# A minibinder against a DUF2147 domain-containing protein

The target was a DUF2147 domain-containing protein from a Bacteroidales bacterium.

Target sequence: MNFKYFLFCSLVCISNLAFSQNKADEILGKWLTEKKDAVVQIFKTSDNKYAGKVIWLEKPLDENGQPIKDKMNPKPELRSRQIMGLIFLGGFEYKNNEWVNGIIYDAESGNTYKAKIALRDKNTLDLRGYVGSPMFGRTTTWTRRNDK

Starting binder sequence: MDLSGLSEEQLEKILREYEKTLREIAAGFRELQAIVRRHGPGSPQARKALKFFLMSIEYQAQQFYNFVKRQAAQ

The predicted pose of the binder on its target:
């Protein structure tokens, strides 16, 4: 029995498991939206899914100098909540090199859409919002923020 | 919404956003056509695809309108 092949095989298997786990977490971090009007922090939730919250807004204040709020929300009791800090992405599951079965809430319209995310590279993601099937949708491209 | 103050740069951004909107609508329409060819125009699949396509038109229009409104408010 060749001892060096046992040891080498074990090390390769451990390394491959670590790289596979790191792939799912590559979406974590801070992302500038396509319109450059917000930075979104993508984070892992306790159920091992991915979500996103607003951490910066280009225009954080309304015409009265007050923090912008979720005014278009279909539920009246939620309309006073601030857009800053809002969790508006949720439920994404890593599968087949994509983050799928998520949702995106659009505060400007009050509408919620299904969504999926793919990484174009380590610093660029494509977010596709859709109705029913991904073929009936719209893609935006976000860029990673490495500062802060 | 007041469009009278748009700069040349803002207008160019609006035109690019409109082009994107049209491309996504056209892609959805081509998918609808493919489903109709595959299953027939009276099929449950074609009826469902038509519903999703129409809802996606509302989605596209809302996104474009809000983009233009944001440009005009700058």
């Amino acid at each position: 029995m060749n001892f060096k092949y046992f040891l080498f095989c074990s090390l390769v298997c451990i390394s491959n498991l670590a790289f596979s786990q790191n792939k799912a977490d590559e979406i974590l971090g801070k992302w500038l939206t396509e319109k450059k009007d917000a930075v979104v922090q993508i984070f892992k939730t306790s159920d091992n899914k991915y979500a996103g919250k607003v951490i910066w807004l280009e225009k954080p204040l309304d015409e009265n100098g007050q923090p912008i709020k979720d005014k278009m929300n279909p539920k009246p009791e939620l309309r006073s909540r601030q857009i800053m800090g809002l969790i508006f992405l949720g439920g994404f599951e890593y599968k087949n090199n994509e983050w799928v079965n998520g949702i995106i809430y659009d505060a400007e319209s009050g509408n919620t859409y299904k969504a999926k995310i793919a990484l174009r590279d380590k610093n660029t993601l494509d977010l596709r919002g859709y109705v029913g099937s991904p073929m009936f949708g719209r893609t935006t491209t976000w860029t990673r923020r490495n500062d802060k | 919404m007041d469009l009278s103050g748009l700069s040349e740069e803002q207008l160019e951004k609006i035109l690019r956003e409109y082009e994107k909107t049209l491309r996504e609508i056209a892609a959805g329409f081509r998918e609808l056509q493919a489903i109709v060819r595959r299953h027939g125009p009276g099929s449950p699949q074609a009826r469902k695809a038509l519903k999703f396509f129409l809802m996606s038109i509302e989605y596209q229009a809302q996104q474009f309108y809000n983009f233009v409104k944001r440009q005009a408010a700058q």

All structures were computed, and every effect reported reflects a model's rating of the predicted interface rather than a measurement.

## Helix 2 and the binder's tail

The first variant combined A49Y and F52R in helix 2 of the binder, and it scored below the starting design. Tyr49 reached target Met135 and Phe136, whereas alanine had only grazed Phe136. However, Phe52 had covered target Val131, Gly132 and Phe136, and arginine kept only the last two. Binder Glu31 also lost contact with Phe136. Replacing an aromatic ring with a charged group on this nonpolar patch may have been costly, although the two mutations were not tested separately.

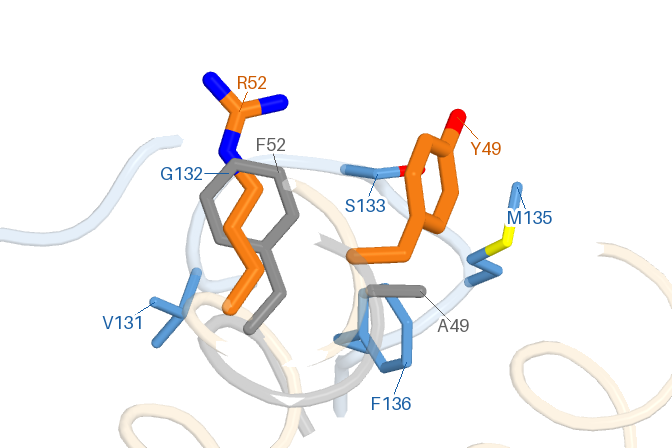
A49Y and F52R near target Val131, Gly132, Met135 and Phe136, with old side chains in gray, new ones in orange and target residues in blue. The close-ups each come from a single predicted structure, whose polar contacts are dashed; only those that persist from model to model count as bonds in the text.

Q74W, at the binder's C-terminus, scored level with the starting design and was not kept. Both glutamine and tryptophan merely brushed target Lys59, so the large ring apparently found little surface to bury.

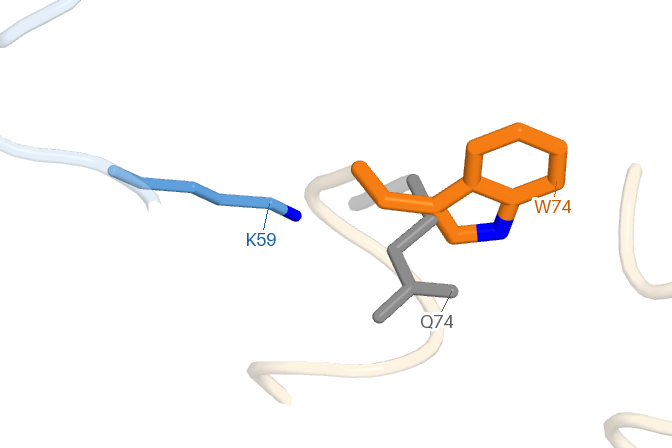
Q74W beside target Lys59.

The helix 2 mutation N66F was expected to help, and this variant became the current lead. Asn66 had rested against target Glu108, while phenylalanine covered both Glu108 and Ser109. Nearby, binder Gln62 gave up its packing on Ser109 and formed hydrogen bonds to target Asn111 and Tyr113. Even a polar loop offers carbon atoms for a flat ring to lie against, so the gain could have come from broader packing, the new bonds of Gln62, or both.

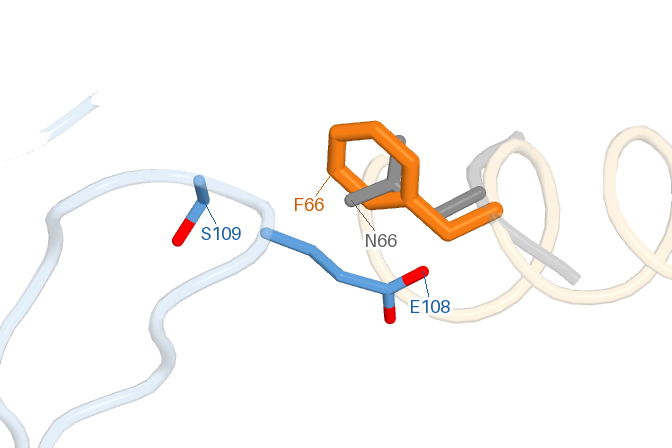
N66F with target Glu108 and Ser109.

## Helix 1 and the nonpolar patch beside it

With K20L in helix 1, the design scored below the current lead. Lys20 had formed a salt bridge with target Glu34 and a hydrogen bond to the backbone of target Thr139, despite lying near the like charge of Arg138. Leucine could make neither bond and held no stable contact with the target. Binder Glu24 lost its own bond to Thr139 as well. Position 20 therefore seemed to need a polar group able to reach the target.

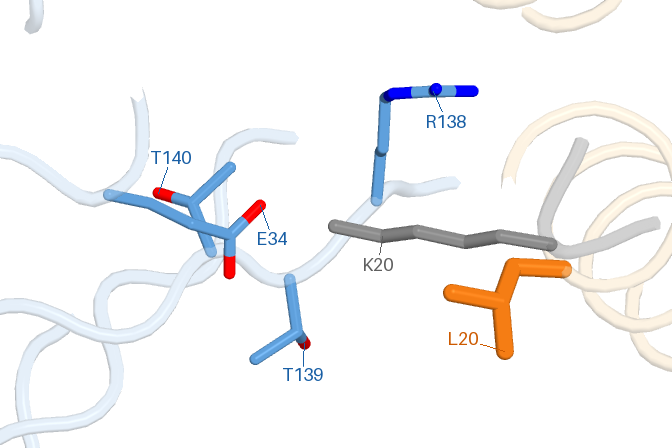
K20L near target Glu34, Arg138 and Thr139.

Pairing K20H with L32Y, also in helix 1, was expected to hurt. His20 retained the hydrogen bond to the target's Thr139 backbone and packed against Arg138, but it lacked the salt bridge to Glu34. Tyr32, like the leucine before it, was only marginally in contact with target Phe136. This variant alone could not distinguish the cost of the missing salt bridge from that of a bulkier residue at position 32.

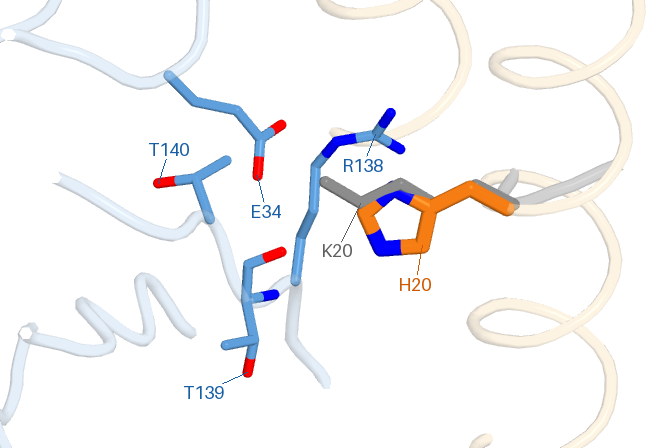
K20H near target Glu34, Arg138 and Thr139.

A variant carrying E17H in helix 1 and M55L in helix 2 scored below the current lead. Glu17 had paired with target Arg138 while sitting close to the negative charge of Glu34. Histidine removed that repulsion but reduced the salt bridge to a hydrogen bond. Leu55 packed on target Val131, as methionine had. Weaker attraction to Arg138 was a plausible cause, though a poorer fit of the branched leucine could not be excluded.

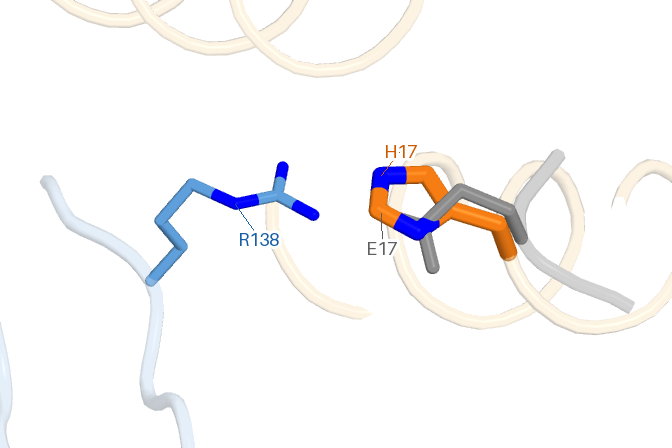
E17H beside target Arg138.

F52Y in helix 2 left the score essentially unchanged and was not adopted. Tyrosine preserved the ring's contacts with target Val131, Gly132 and Phe136, and its hydroxyl added no bond. The hydrogen bond from binder Glu24 to the target's Thr139 backbone disappeared without an evident penalty.

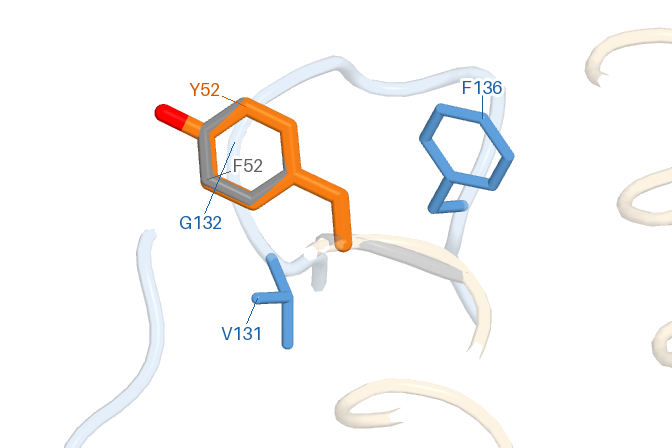
F52Y against target Val131, Gly132 and Phe136.

E24D, which shortened a helix 1 side chain by one carbon, scored far below the current lead. Aspartate kept the salt bridge to target Arg128 and the packing on Arg138, but lost the hydrogen bond to the Thr139 backbone. Because that bond had also vanished harmlessly with F52Y, its loss did not fully explain the drop. The shorter side chain may have met Arg128 at a less favorable angle, and aspartate is also a poorer helix former than glutamate.

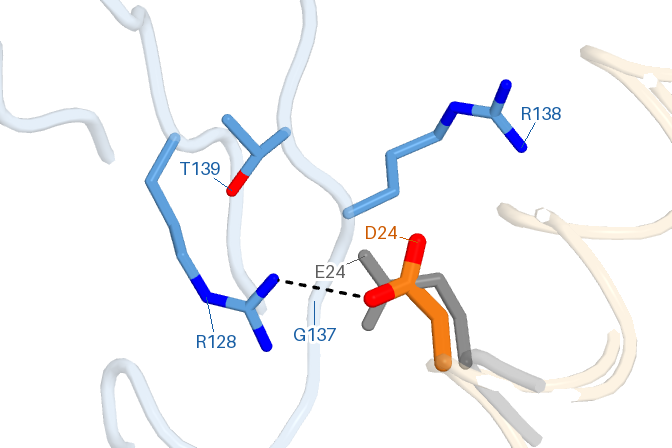
E24D among target Arg128, Arg138 and Thr139.

## Around target Arg138

Together, Q63E and F66L in helix 2 were expected to hurt. Gln63 had hydrogen-bonded to target Asp106. Glutamate still packed on Arg138 and gained a salt bridge to target Lys35, but it placed a negative charge beside Asp106. Leu66 touched target Glu108 without covering Ser109. Binder Gln62 returned to Ser109 and lost its bonds to Asn111 and Tyr113, while binder Glu24 lost its bond to Thr139. Charge repulsion and the reversal of the contacts gained with Phe66 could each have contributed.

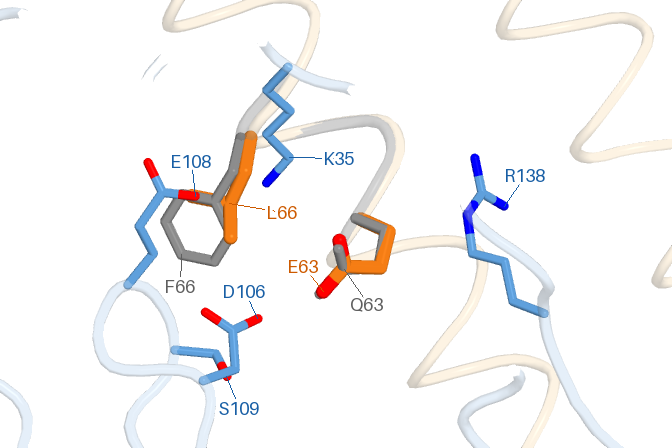
Q63E and F66L with target Lys35, Asp106, Glu108, Ser109 and Arg138.

The combination of E24Q in helix 1 and Q60Y in helix 2 scored far below the current lead. No reliable placement of the binder emerged, so the new contacts could not be assessed. Glutamine lacked the charge with which Glu24 had paired with target Arg128. Tyrosine was much bulkier than Gln60, which had hydrogen-bonded to target Arg138 and the backbone of Gly137. Either mutation might have disrupted this polar cluster.

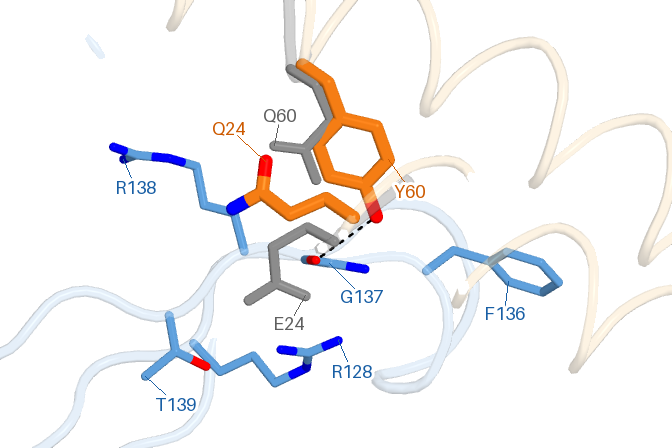
E24Q and Q60Y with target Arg128, Gly137, Arg138 and Thr139.

E17K and E31I, both in helix 1, were together expected to hurt substantially. The binder was predicted to dock in a different position. Lys17 paired with target Glu98 in place of the former salt bridge to Arg138, and Ile31 touched target Phe136 but not Met135, whereas Glu31 had packed on both. A positive charge facing Arg138 could have driven the shift, although its effect was not separated from that of isoleucine.

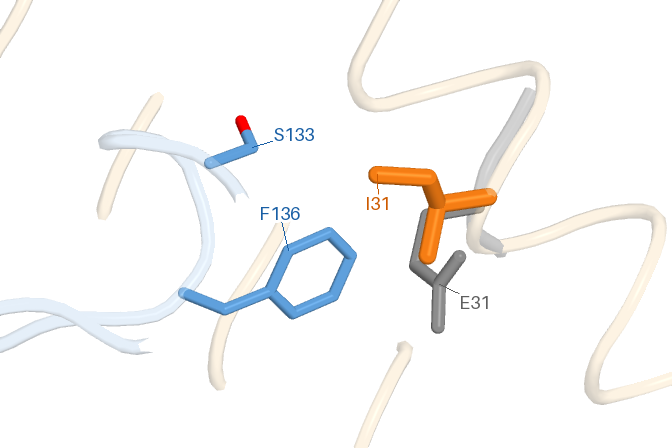
E31I near target Ser133 and Phe136, with the old binder superimposed on the new pose.

Y59L with Q60N, at adjacent positions in helix 2, scored above the current lead and replaced it, with Phe66 carried along. Tyr59 had packed on target Tyr113, Gly129 and Arg138, and leucine exchanged the Gly129 contact for Gly137. Asn60 retained the packing on Arg138 and the hydrogen bonds to Arg138 and the Gly137 backbone. Binder Lys20 now also packed on Arg138, while Gln62 lost its bond to Tyr113. The smaller side chains may have let the helices settle more snugly around Arg138, but the gain could be credited only to the pair.

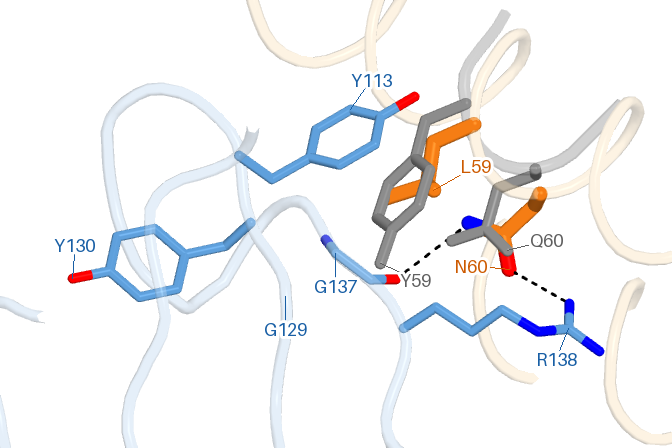
Y59L and Q60N with target Tyr113, Gly129, Gly137 and Arg138.

## The Phe136 and Glu34 flanks

When F52Y was introduced into this new lead, it was expected neither to help nor to hurt, and phenylalanine stayed. Tyrosine again covered target Val131, Gly132 and Phe136. The matching results in two backgrounds suggested that this patch accepted either ring.

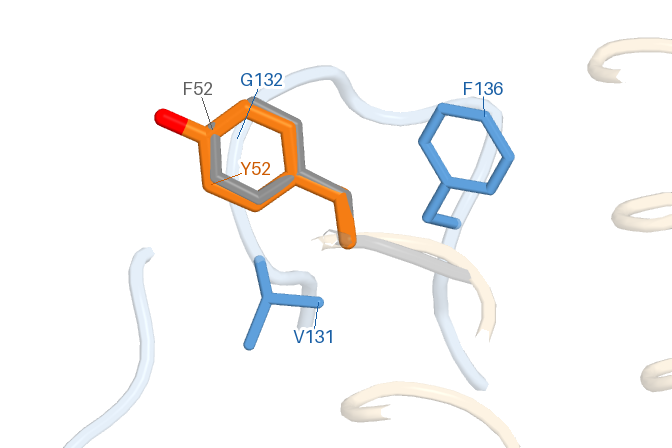
F52Y with target Val131, Gly132 and Phe136.

K20H on its own scored about the same as the current lead and was not retained. Histidine gave up the salt bridge to target Glu34, but it kept the Thr139 backbone bond and the packing on Arg138. It also replaced the like-charge approach to Arg138 with a hydrogen bond. The salt bridge thus appeared dispensable here. This cast some suspicion on L32Y in the earlier double mutant, although the lead had changed in between.

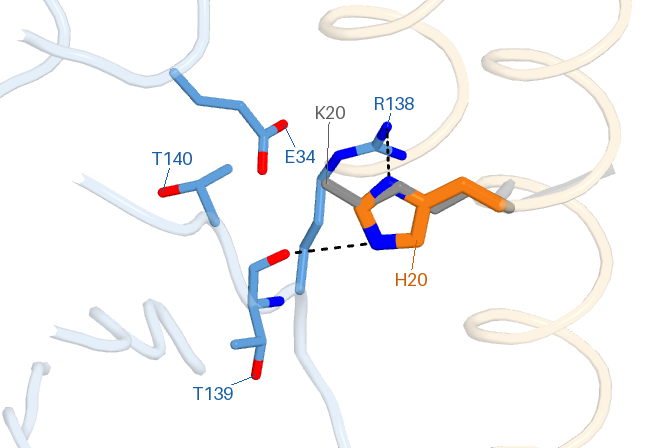
K20H with target Glu34, Arg138 and Thr139.

L32V made no appreciable difference to the score, so leucine remained. Valine packed on target Phe136, which leucine had scarcely reached, but this extra contact at the edge of the interface apparently added little.

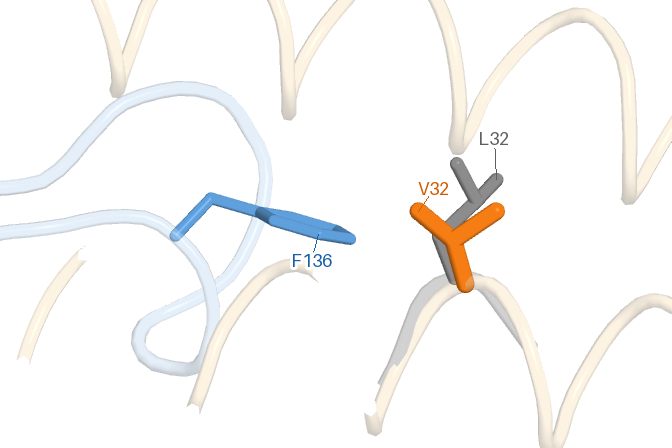
L32V beside target Phe136.

A variant with L32P in helix 1 and A49E in helix 2 scored far below the current lead. Both new residues packed on target Phe136, where their predecessors had made only glancing contact. Farther away, binder Arg70 switched a salt bridge from target Glu108 to Glu58. Proline lacks the backbone NH needed for helical hydrogen bonding, and glutamate brought a charge against a nonpolar ring, so either could have outweighed the added packing.

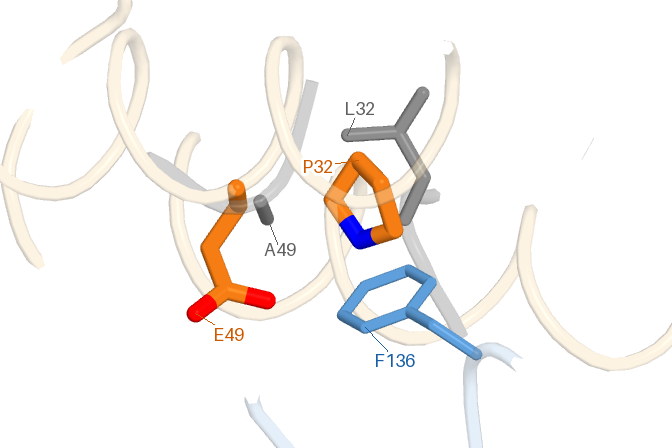
L32P and A49E around target Phe136.

## What the target asks of a binder

The best design carried Y59L, Q60N and N66F. It scored far above the starting design, and its interface was predicted with confidence.

Final binder sequence: MDLSGLSEEQLEKILREYEKTLREIAAGFRELQAIVRRHGPGSPQARKALKFFLMSIELNAQQFYFFVKRQAAQ

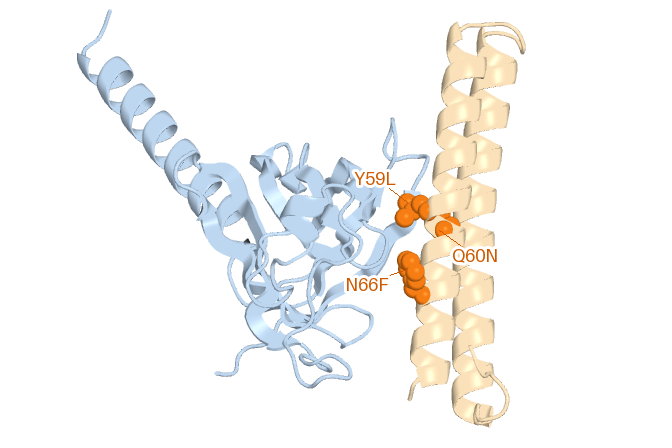
The final complex, with the target in pale blue, the binder in pale orange and side chains that differ from the start as orange spheres.

The predictions favored a binder that surrounded target Arg138 and bonded to the backbone on either side of it. In helix 1, this meant glutamate at position 17 to pair with Arg138, a hydrogen bond from Thr21, and a full-length glutamate at 24 to pair with target Arg128. Position 20 needed a polar side chain that reached Thr139, with lysine and histidine comparable in the best design.

In helix 2, the favored arrangement was Leu59 together with Asn60, a neutral Gln63 facing target Asp106, and an aromatic ring at 66 over target Glu108 and Ser109. Phenylalanine or tyrosine suited position 52, covering target Val131, Gly132 and Phe136 with support from binder Glu31, Phe53, Met55 and Ser56. Binder Gln62 and Arg70 added polar contacts but were never mutated.

The predictions argued most directly against leucine at 20 and aspartate at 24. Double mutants also suggested avoiding a positive charge at 17, a neutral residue at 24, bulk at 60, an acid at 63, proline in helix 1, and new charges at 49 or 52 beside target Phe136.